Researcher: The target is arsenate reductase from Pseudomonadota: MSQKVRVYHNPGCSKCRLTMEILDDKGVDTSVIEYLNTPPNHDELNEMLDLLGVEPREIMRKHEAPYRENGLDDPGLSREQLIQAMIEHPILMERPIIINGNKATIGRPPEKVLDIL

The starting binder is a nanobody, numbered sequentially rather than by an antibody scheme: QVQLQESGGGLVQAGGSLRLSCAASAAVSSFNYMGWYRQAPGKERAAAAAAFADGSERAADSVKGRFTISRDNAKNTVYLQMNSLKPEDTAVYYCAARLDSGDFLLYWGQGTQVTVSS

Here is the predicted structure of the unmutated complex.
């Protein structure tokens, strides 16, 4: 039984579209999450961070207004506070994030998805 | 390619201690991230402890204060010191590492079994 690859996706992002083209070309069964409409919950973000091996700020788009407006560069903020900020402001999340079982990557460039298939 | 090999698993009585080792094919001083994960019977793999390049560390609530991650650059080895072990710590333990902050790819070991008897 094939395992579905989860893709945290923004259709307005070319890297997301190109990543989906690669997955489609490989015949990969995918579960697409439009995270701007359906933000990940705490458990999903914790899993994502753990599988990527990163701290929250390593997957945050620091140029987006909510990053500065909410003071997210403050080193006193906890991991949980940064996760909550991404839930409340999902535009902060880097994309696409791809999860295949126990492996994850960010499709920048899109071809990196091949490393986890 | 980074190769990781865990050792030091085994059977231990509750309340005991165990130290897991993870031998690396790349210099452990170059790891941007090192993590220990575990998969208990019937459960998904979950992070237990992690260390980042900036010296910060994270531990899951269930092991906080009991598990300590460290490295020995001379032996090219990453350790997990597990104290005050409980039967619920029974799991296969995996070492994982990431070399480059821009890569977003963990390399995984094969796993080592830890069984904690009551």
């Amino acid at each position: 039984m094939s395992q579905k690859v989860r893709v945290y996706h923004n259709p307005g992002c070319s890297k997301c579209r190109l990543t989906m083209e690669i997955l489609d070309d490989k015949g990969v069964d995918t579960s697409v999450i439009e995270y701007l409409n359906t933000p990940p919950n705490h458990d999903e973000l914790n899993e994502m961070l753990d599988l990527l091996g990163v701290e929250p700020r390593e997957i945050m788009r620091k140029h987006e207004a909510p990053y500065r407006e909410n003071g997210l560069d403050d080193p006193g903020l906890s991991r949980e506070q940064l996760i909550q900020a991404m839930i409340e402001h999902p535009i902060l999340m880097e994309r696409p994030i791809i999860i295949n079982g126990n492996k994850a990557t960010i499709g920048r460039p899109p071809e990196k998805v091949l490393d986890i298939l | 390619q980074v190769q990781l090999q865990e050792s030091g698993g085994g059977l231990v009585q509750a309340g005991g201690s165990l130290r897991l080792s993870c031998a690396a094919s790349a210099a452990v001083s170059s790891f941007n991230y090192m993590g220990w994960y575990r998969q208990a019977p019937g459960k998904e793999r979950a992070a237990a402890a992690a260390a980042f390049a900036d010296g910060s560390e994270r531990a899951a609530d269930s092991v906080k204060g009991r598990f300590t991650i460290s490295r020995d650059n001379a032996k090219n080895t990453v350790y997990l010191q597990m104290n005050s072990l409980k039967p619920e710590d029974t799991a296969v333990y995996y070492c994982a590492a990431r070399l480059d902050s821009g890569d977003f790819l963990l390399y995984w070991g094969q796993g080592t079994q830890v069984t904690v008897s009551s």

Modeller: All structures and binding effects here are computed, not measured.

Researcher: Tell me whether F104->W leaves the nanobody binding better or worse than the starting design.

Modeller: Better, by prediction, so this design becomes the parent. In the binder's CDR3, F104 rests against target V54 and I106 and makes a backbone hydrogen bond to T105. Tryptophan keeps all of that and adds packing against target T105 and K112. Its larger ring probably covers this partly hydrophobic patch more fully.

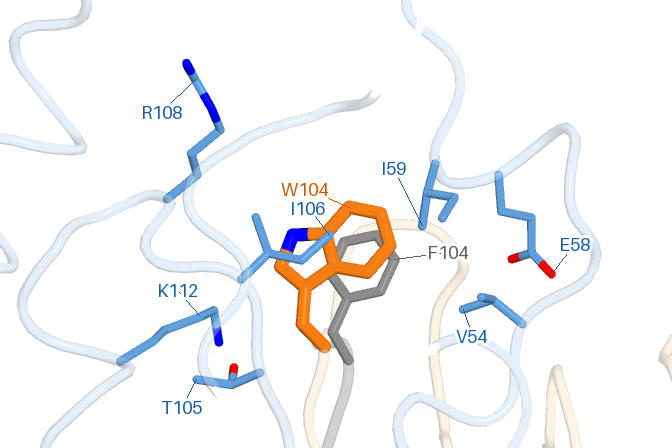
F104->W, with the old side chain gray, the new one orange and target residues blue, including V54, T105, I106 and K112. Dashes in these pictures mark polar contacts in a single prediction; the text follows the consensus of the predictions, so the two can differ.

Researcher: Judge the design with R98->Q and L106->R: does binding drop?

Modeller: Yes, predicted binding drops sharply, and no reliable pose emerges. In the parent's CDR3, R98 forms a salt bridge with target E58 and a hydrogen bond to the G53 backbone, while L106 lies against target L51, L52 and G53. Glutamine cannot form that salt bridge, and arginine brings a charge to a nonpolar patch. Either could be responsible.

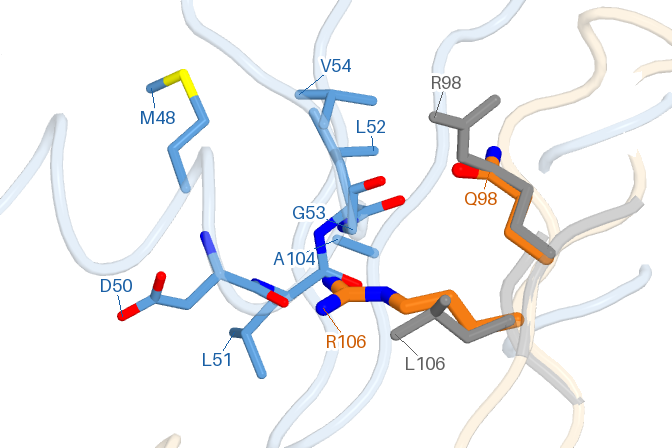
R98->Q and L106->R overlaid on the parent's pose, near target L51, L52 and G53.

Researcher: Is the design with Y33->A and L105->P worse at binding than the parent?

Modeller: Yes, it is predicted to be far worse, with no dependable placement on the target. Binder Y33 in CDR1 normally covers target G53, and binder L105 in CDR3 touches target D115. Alanine removes the ring, and proline may distort the backbone beside binder W104, but the two effects cannot be separated.

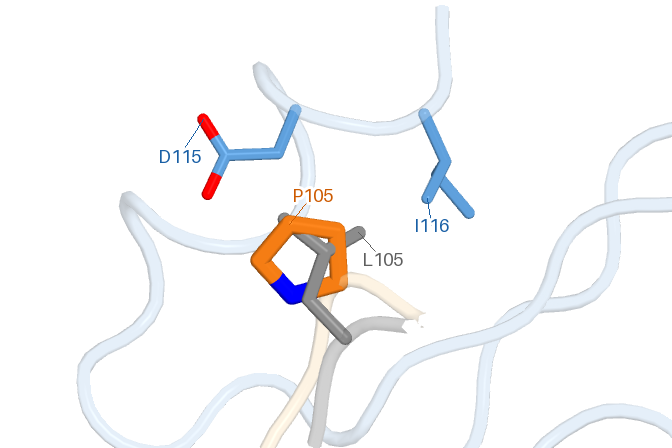
L105->P overlaid on the parent's pose, beside target D115 and I116.

Researcher: Does L105->Y alone retain less affinity than the parent?

Modeller: Yes, much less is expected, and the bound arrangement becomes uncertain. Tyrosine might seem a good polar partner for target D115, but the space leucine occupies there may be unable to take a long, rigid ring.

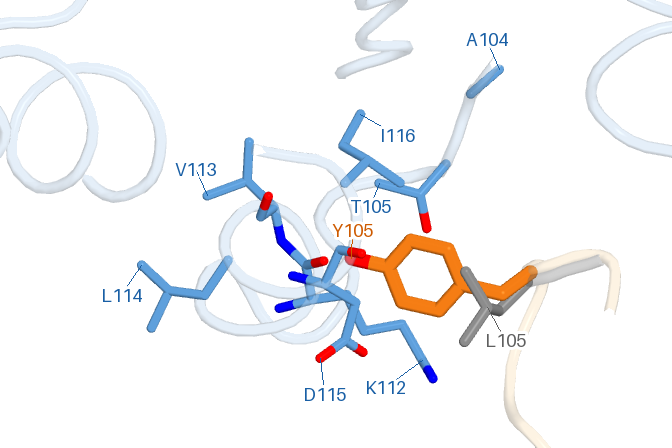
L105->Y overlaid on the parent's pose, among target T105, K112, D115 and I116.

Researcher: Explain what N32->Y together with R98->Y does to binding.

Modeller: The pair severely impairs modelled binding, leaving no trustworthy complex. Binder N32 in CDR1 only grazes target E58, whereas binder R98 pairs with its charge and bonds to the target backbone at G53. Losing the arginine is a plausible cause, though the added bulk at binder position 32 could also matter.

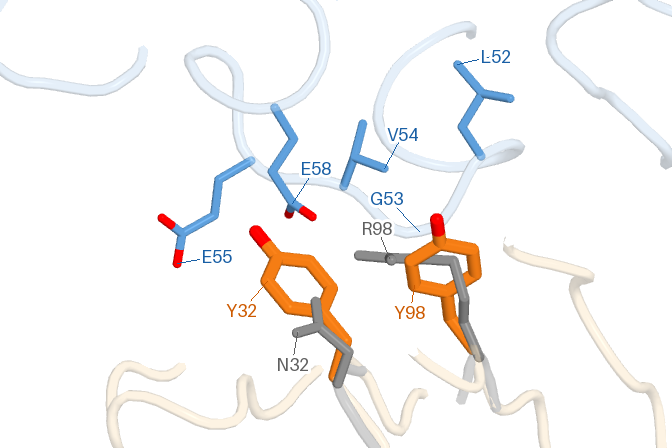
N32->Y and R98->Y overlaid on the parent's pose, near target G53, E55 and E58.

Researcher: Do Y33->K and F52->M leave binding better or worse than the parent's?

Modeller: Far worse in the prediction, which finds no convincing pose. The parent sets Y33 against target G53, and its CDR2 residue F52 against target V54 and E55. Replacing both rings with flexible chains may remove a firm surface for this target loop to rest on, although neither mutation can be blamed individually.

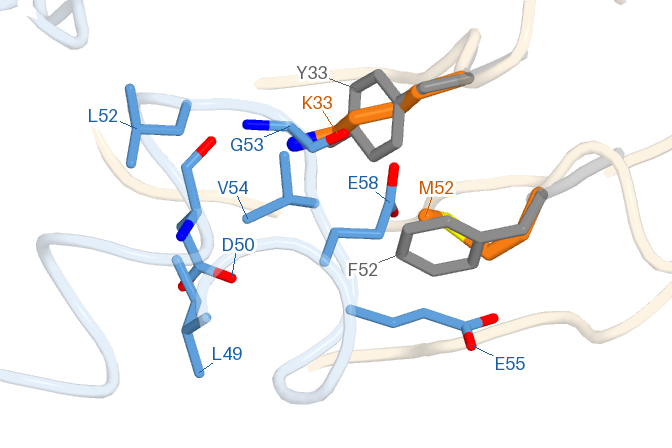
Y33->K and F52->M overlaid on the parent's pose, along target G53, V54 and E55.

Researcher: Judge R58->Y: does binding drop?

Modeller: Yes, computed binding falls steeply, and the binder's position is no longer clear. Its CDR2 residue R58 forms a salt bridge with target D50 and leans on target R79, despite their matching charges. Tyrosine would relieve that repulsion, but the lost salt bridge seems to matter more.

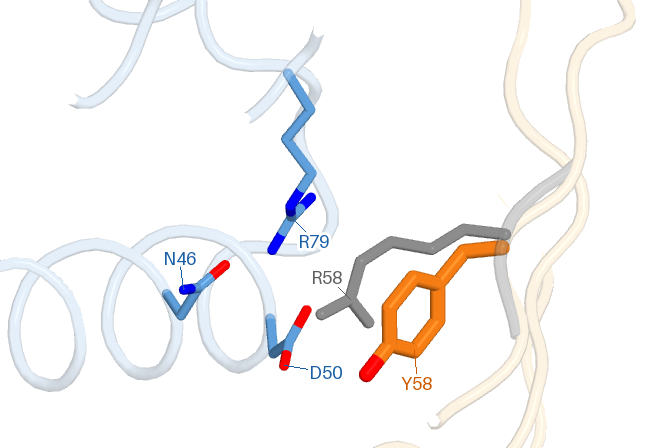
R58->Y overlaid on the parent's pose, with target N46, D50 and R79.

Researcher: Is the design with S56->R and R58->I a worse binder than the parent?

Modeller: Yes, much worse by prediction, without a reliable bound structure. Binder S56 in CDR2 hydrogen-bonds to target E55. Arginine there could in principle pair with that glutamate, but isoleucine gives up the bridge to target D50. Keeping a positive charge somewhere in CDR2 is apparently not enough.

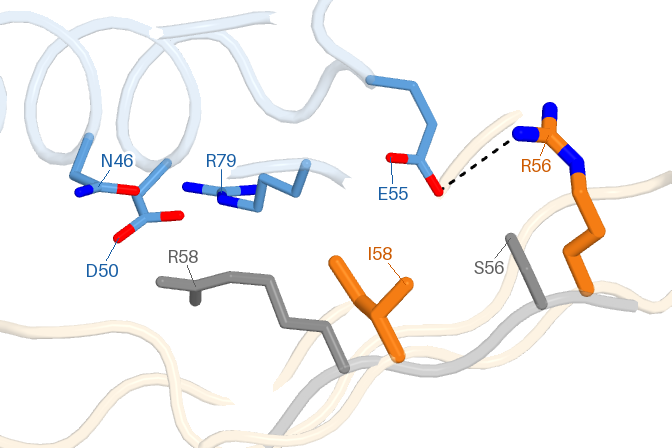
S56->R and R58->I, with target D50, E55 and R79.

Researcher: Does R58->Q retain less affinity than the parent?

Modeller: Yes, predicted affinity is far lower, and the pose is unresolved. Glutamine is polar, flexible and able to donate hydrogen bonds, yet it is shorter than arginine and neutral. That suggests target D50 needs the charge, the reach or both from its partner.

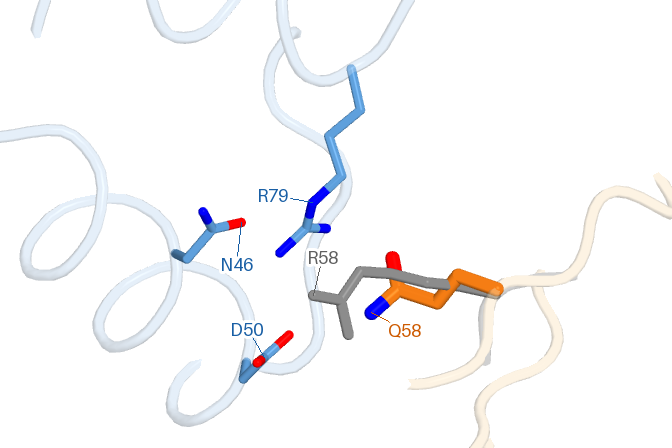
R58->Q overlaid on the parent's pose, near target N46, D50 and R79.

Researcher: Explain what S56->Y does to binding.

Modeller: It greatly impairs predicted binding, and no credible complex forms. The binder keeps R58 this time, so position 56 is sensitive in its own right. Tyrosine has a hydroxyl too, but carries it much farther out than serine, probably missing the bond to target E55 and crowding the site.

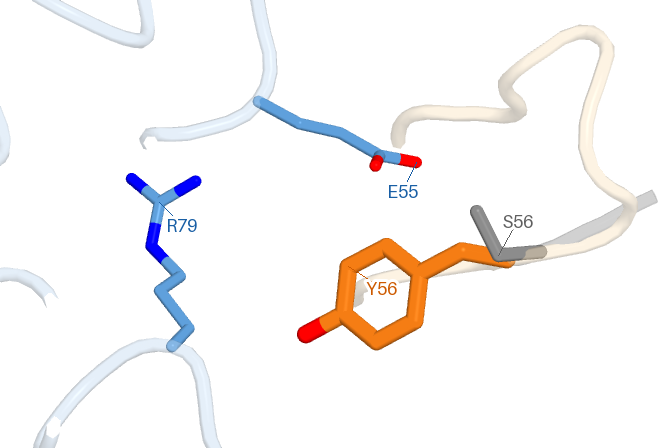
S56->Y overlaid on the parent's pose, beside target E55 and R79.

Researcher: Tell me whether F52->I leaves binding better or worse than the parent's.

Modeller: Much worse, as modelled, with no settled placement. Isoleucine preserves the hydrophobic character of binder F52, so that alone does not seem to satisfy target V54 and E55. A side chain branching next to the backbone may fit poorly where the flat ring lies.

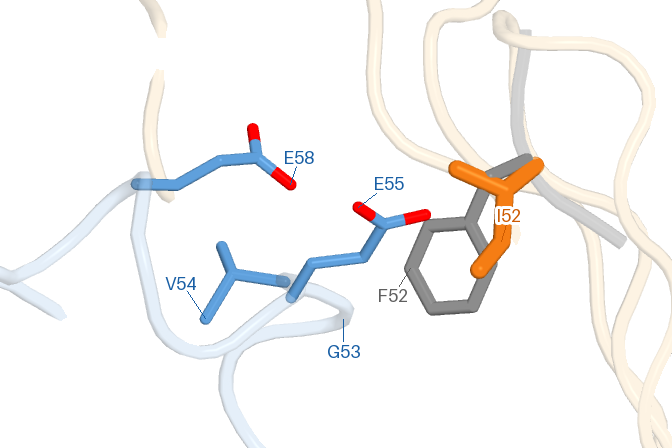
F52->I overlaid on the parent's pose, near target G53, V54, E55 and E58.

Researcher: Judge F52->Y combined with D54->S: does binding drop?

Modeller: No, predicted binding climbs, and this design, which also carries W104, becomes the parent. Binder Y52 keeps the ring contacts with target V54 and E55. Nearby in CDR2, D54 holds a negative charge close to target E55, and serine replaces that repulsion with a hydrogen bond. This is a likely source of the gain, but neither mutation is isolated. Elsewhere, binder L106 loses touch with target G53.

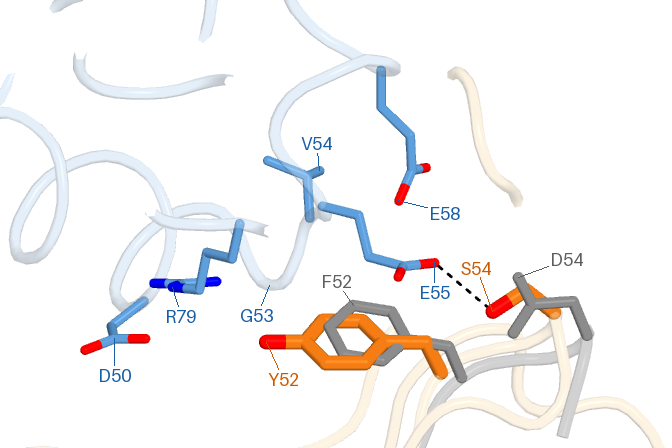
F52->Y and D54->S, with target G53, V54 and E55.

Researcher: Is the design with W104->Y and L106->Y worse at binding than this parent?

Modeller: Yes, far worse in the computation, which cannot place it with confidence. The parent's W104 lies on target V54, T105 and I106, and its L106 on target L51 and L52. The tyrosines shrink one side chain, enlarge the other and add hydroxyls to a largely nonpolar region. Any of these could spoil the fit.

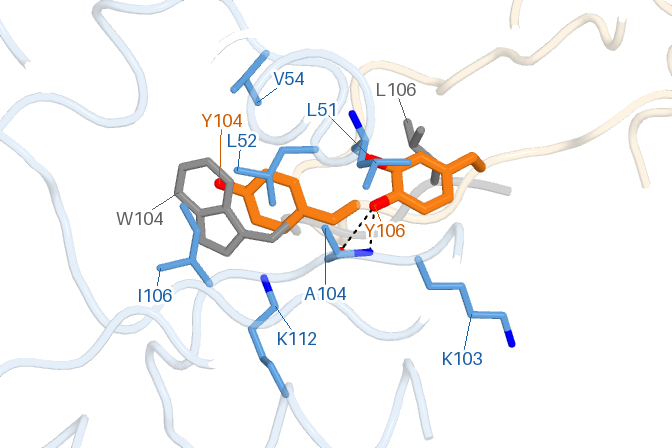
W104->Y and L106->Y, among target L51, L52, V54 and I106.

Researcher: Does the design with Y52->A and S54->G retain less affinity than the parent?

Modeller: Yes, it is expected to retain less, though it still has a bound pose. Binder A52 touches target E55 but no longer V54, and binder G54 makes no lasting contact, so that hydrogen bond to E55 goes. Binder L106 regains target G53, which apparently does not make up for these losses.

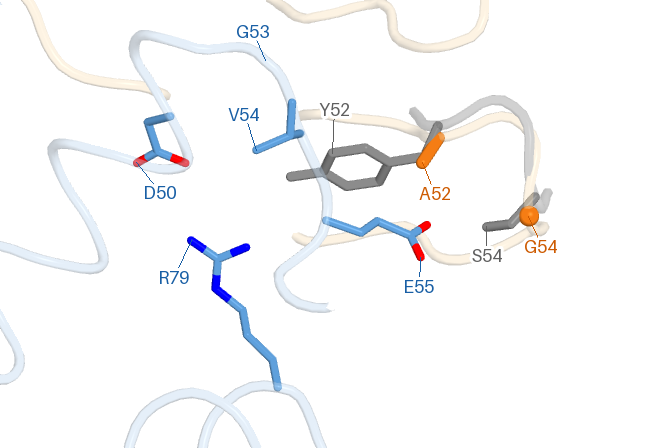
Y52->A and S54->G, near target G53, V54 and E55.

Researcher: Explain what M34->T does to binding.

Modeller: It leaves predicted binding about unchanged, and the parent stays. Neither methionine nor threonine at this binder CDR1 position steadily touches the target, which probably explains why a smaller, more polar residue is tolerated.

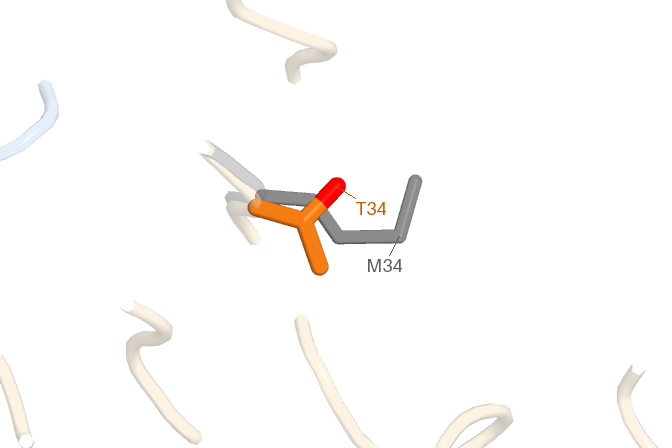
M34->T, with no target residue close enough to draw.

Researcher: Do R58->E and R98->N leave binding better or worse than the parent's?

Modeller: Far worse, by prediction, with no dependable pose. The parent's R58 pairs with target D50, while its R98 pairs with target E58 and now bonds to the backbone of both L52 and G53. The mutations remove both positive charges and put a carboxylate near target D50, probably a poor match for this acidic surface.

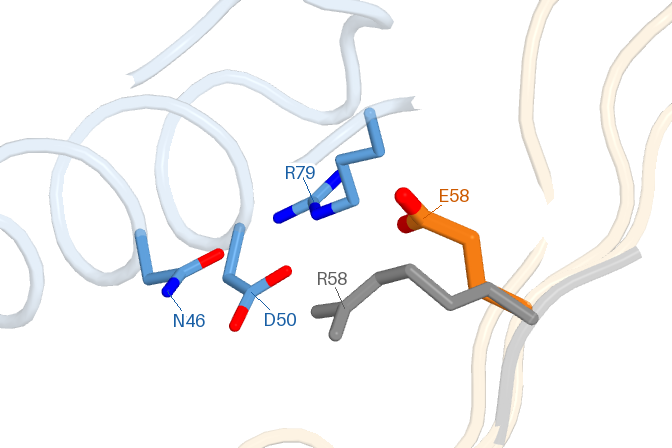
R58->E overlaid on the parent's pose, with target N46, D50 and R79.

Researcher: Judge N32->K: does binding drop?

Modeller: No, modelled binding holds about steady, and the mutation is not carried forward. Binder N32 has no persistent target contact in this parent, and lysine gains none. Extra positive charge seems to offer little without a partner.

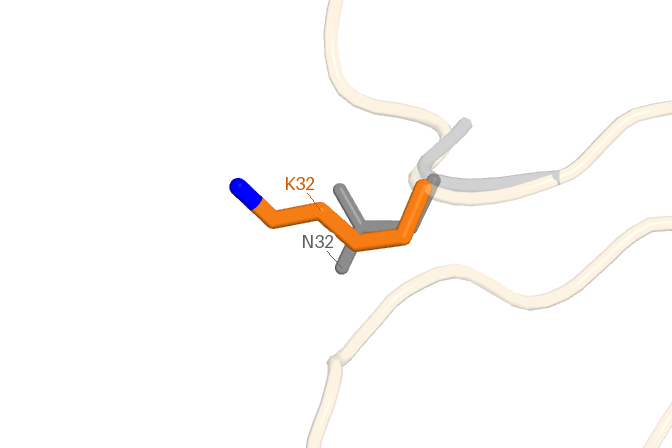
N32->K, with no target residue near enough to show.

Researcher: Is the design with L105->I and L106->F worse at binding than the parent?

Modeller: Yes, predicted binding is much weaker, and no clear pose remains. Binder L105 meets target D115, and binder L106 meets target L51 and L52. Both replacements are hydrophobic, so shape is the likelier problem: earlier branching at 105, a bulkier ring at 106, or both.

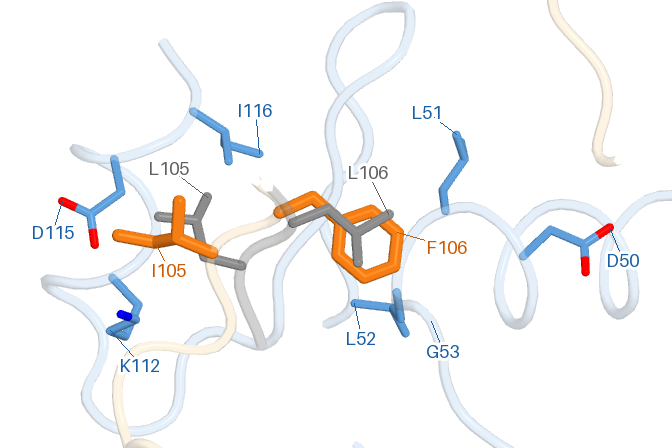
L105->I and L106->F overlaid on the parent's pose, near target L51, L52 and D115.

Researcher: Which design comes out best overall?

Modeller: The one carrying F104->W, F52->Y and D54->S: QVQLQESGGGLVQAGGSLRLSCAASAAVSSFNYMGWYRQAPGKERAAAAAAYASGSERAADSVKGRFTISRDNAKNTVYLQMNSLKPEDTAVYYCAARLDSGDWLLYWGQGTQVTVSS

It is predicted to bind far better than the starting design, with moderate confidence in the modelled interface.

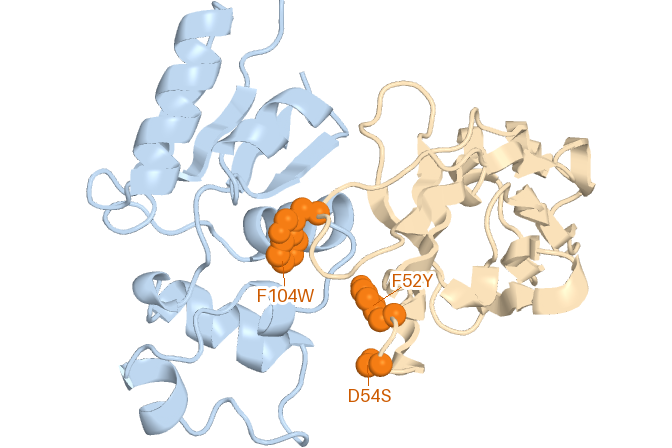
The whole final complex, with the target pale blue, the binder pale orange and its changed side chains Y52, S54 and W104 as orange spheres.

Researcher: What does this target want from a binder?

Modeller: The predictions favor well-placed partners for its acidic residues: binder R58 for target D50, binder R98 for target E58 and the nearby backbone, and small hydrogen-bonding side chains, binder S54 and S56, for target E55. Single mutations support the roles of R58 and S56, whereas R98 and S54 change only alongside other residues.

For packing, they favor an aromatic ring at binder position 52 against target V54 and E55, tryptophan at 104 over target V54, T105 and I106, and leucines at 105 and 106 against target D115 and the L51 and L52 patch, respectively. The best design also has Y33 on target G53 and a salt bridge from D103 to target K112. Its framework adds Y37 and A47 at target D50, and R45 at target N102, though no mutation probes those three.

In the binder, the predictions argue against removing either salt-bridging arginine, putting bulk at 56 or isoleucine at 52, reshaping the two leucines and, less certainly, leaving an acid at 54. Threonine at 34 and lysine at 32, which lack steady contact with the target, are expected to make little difference.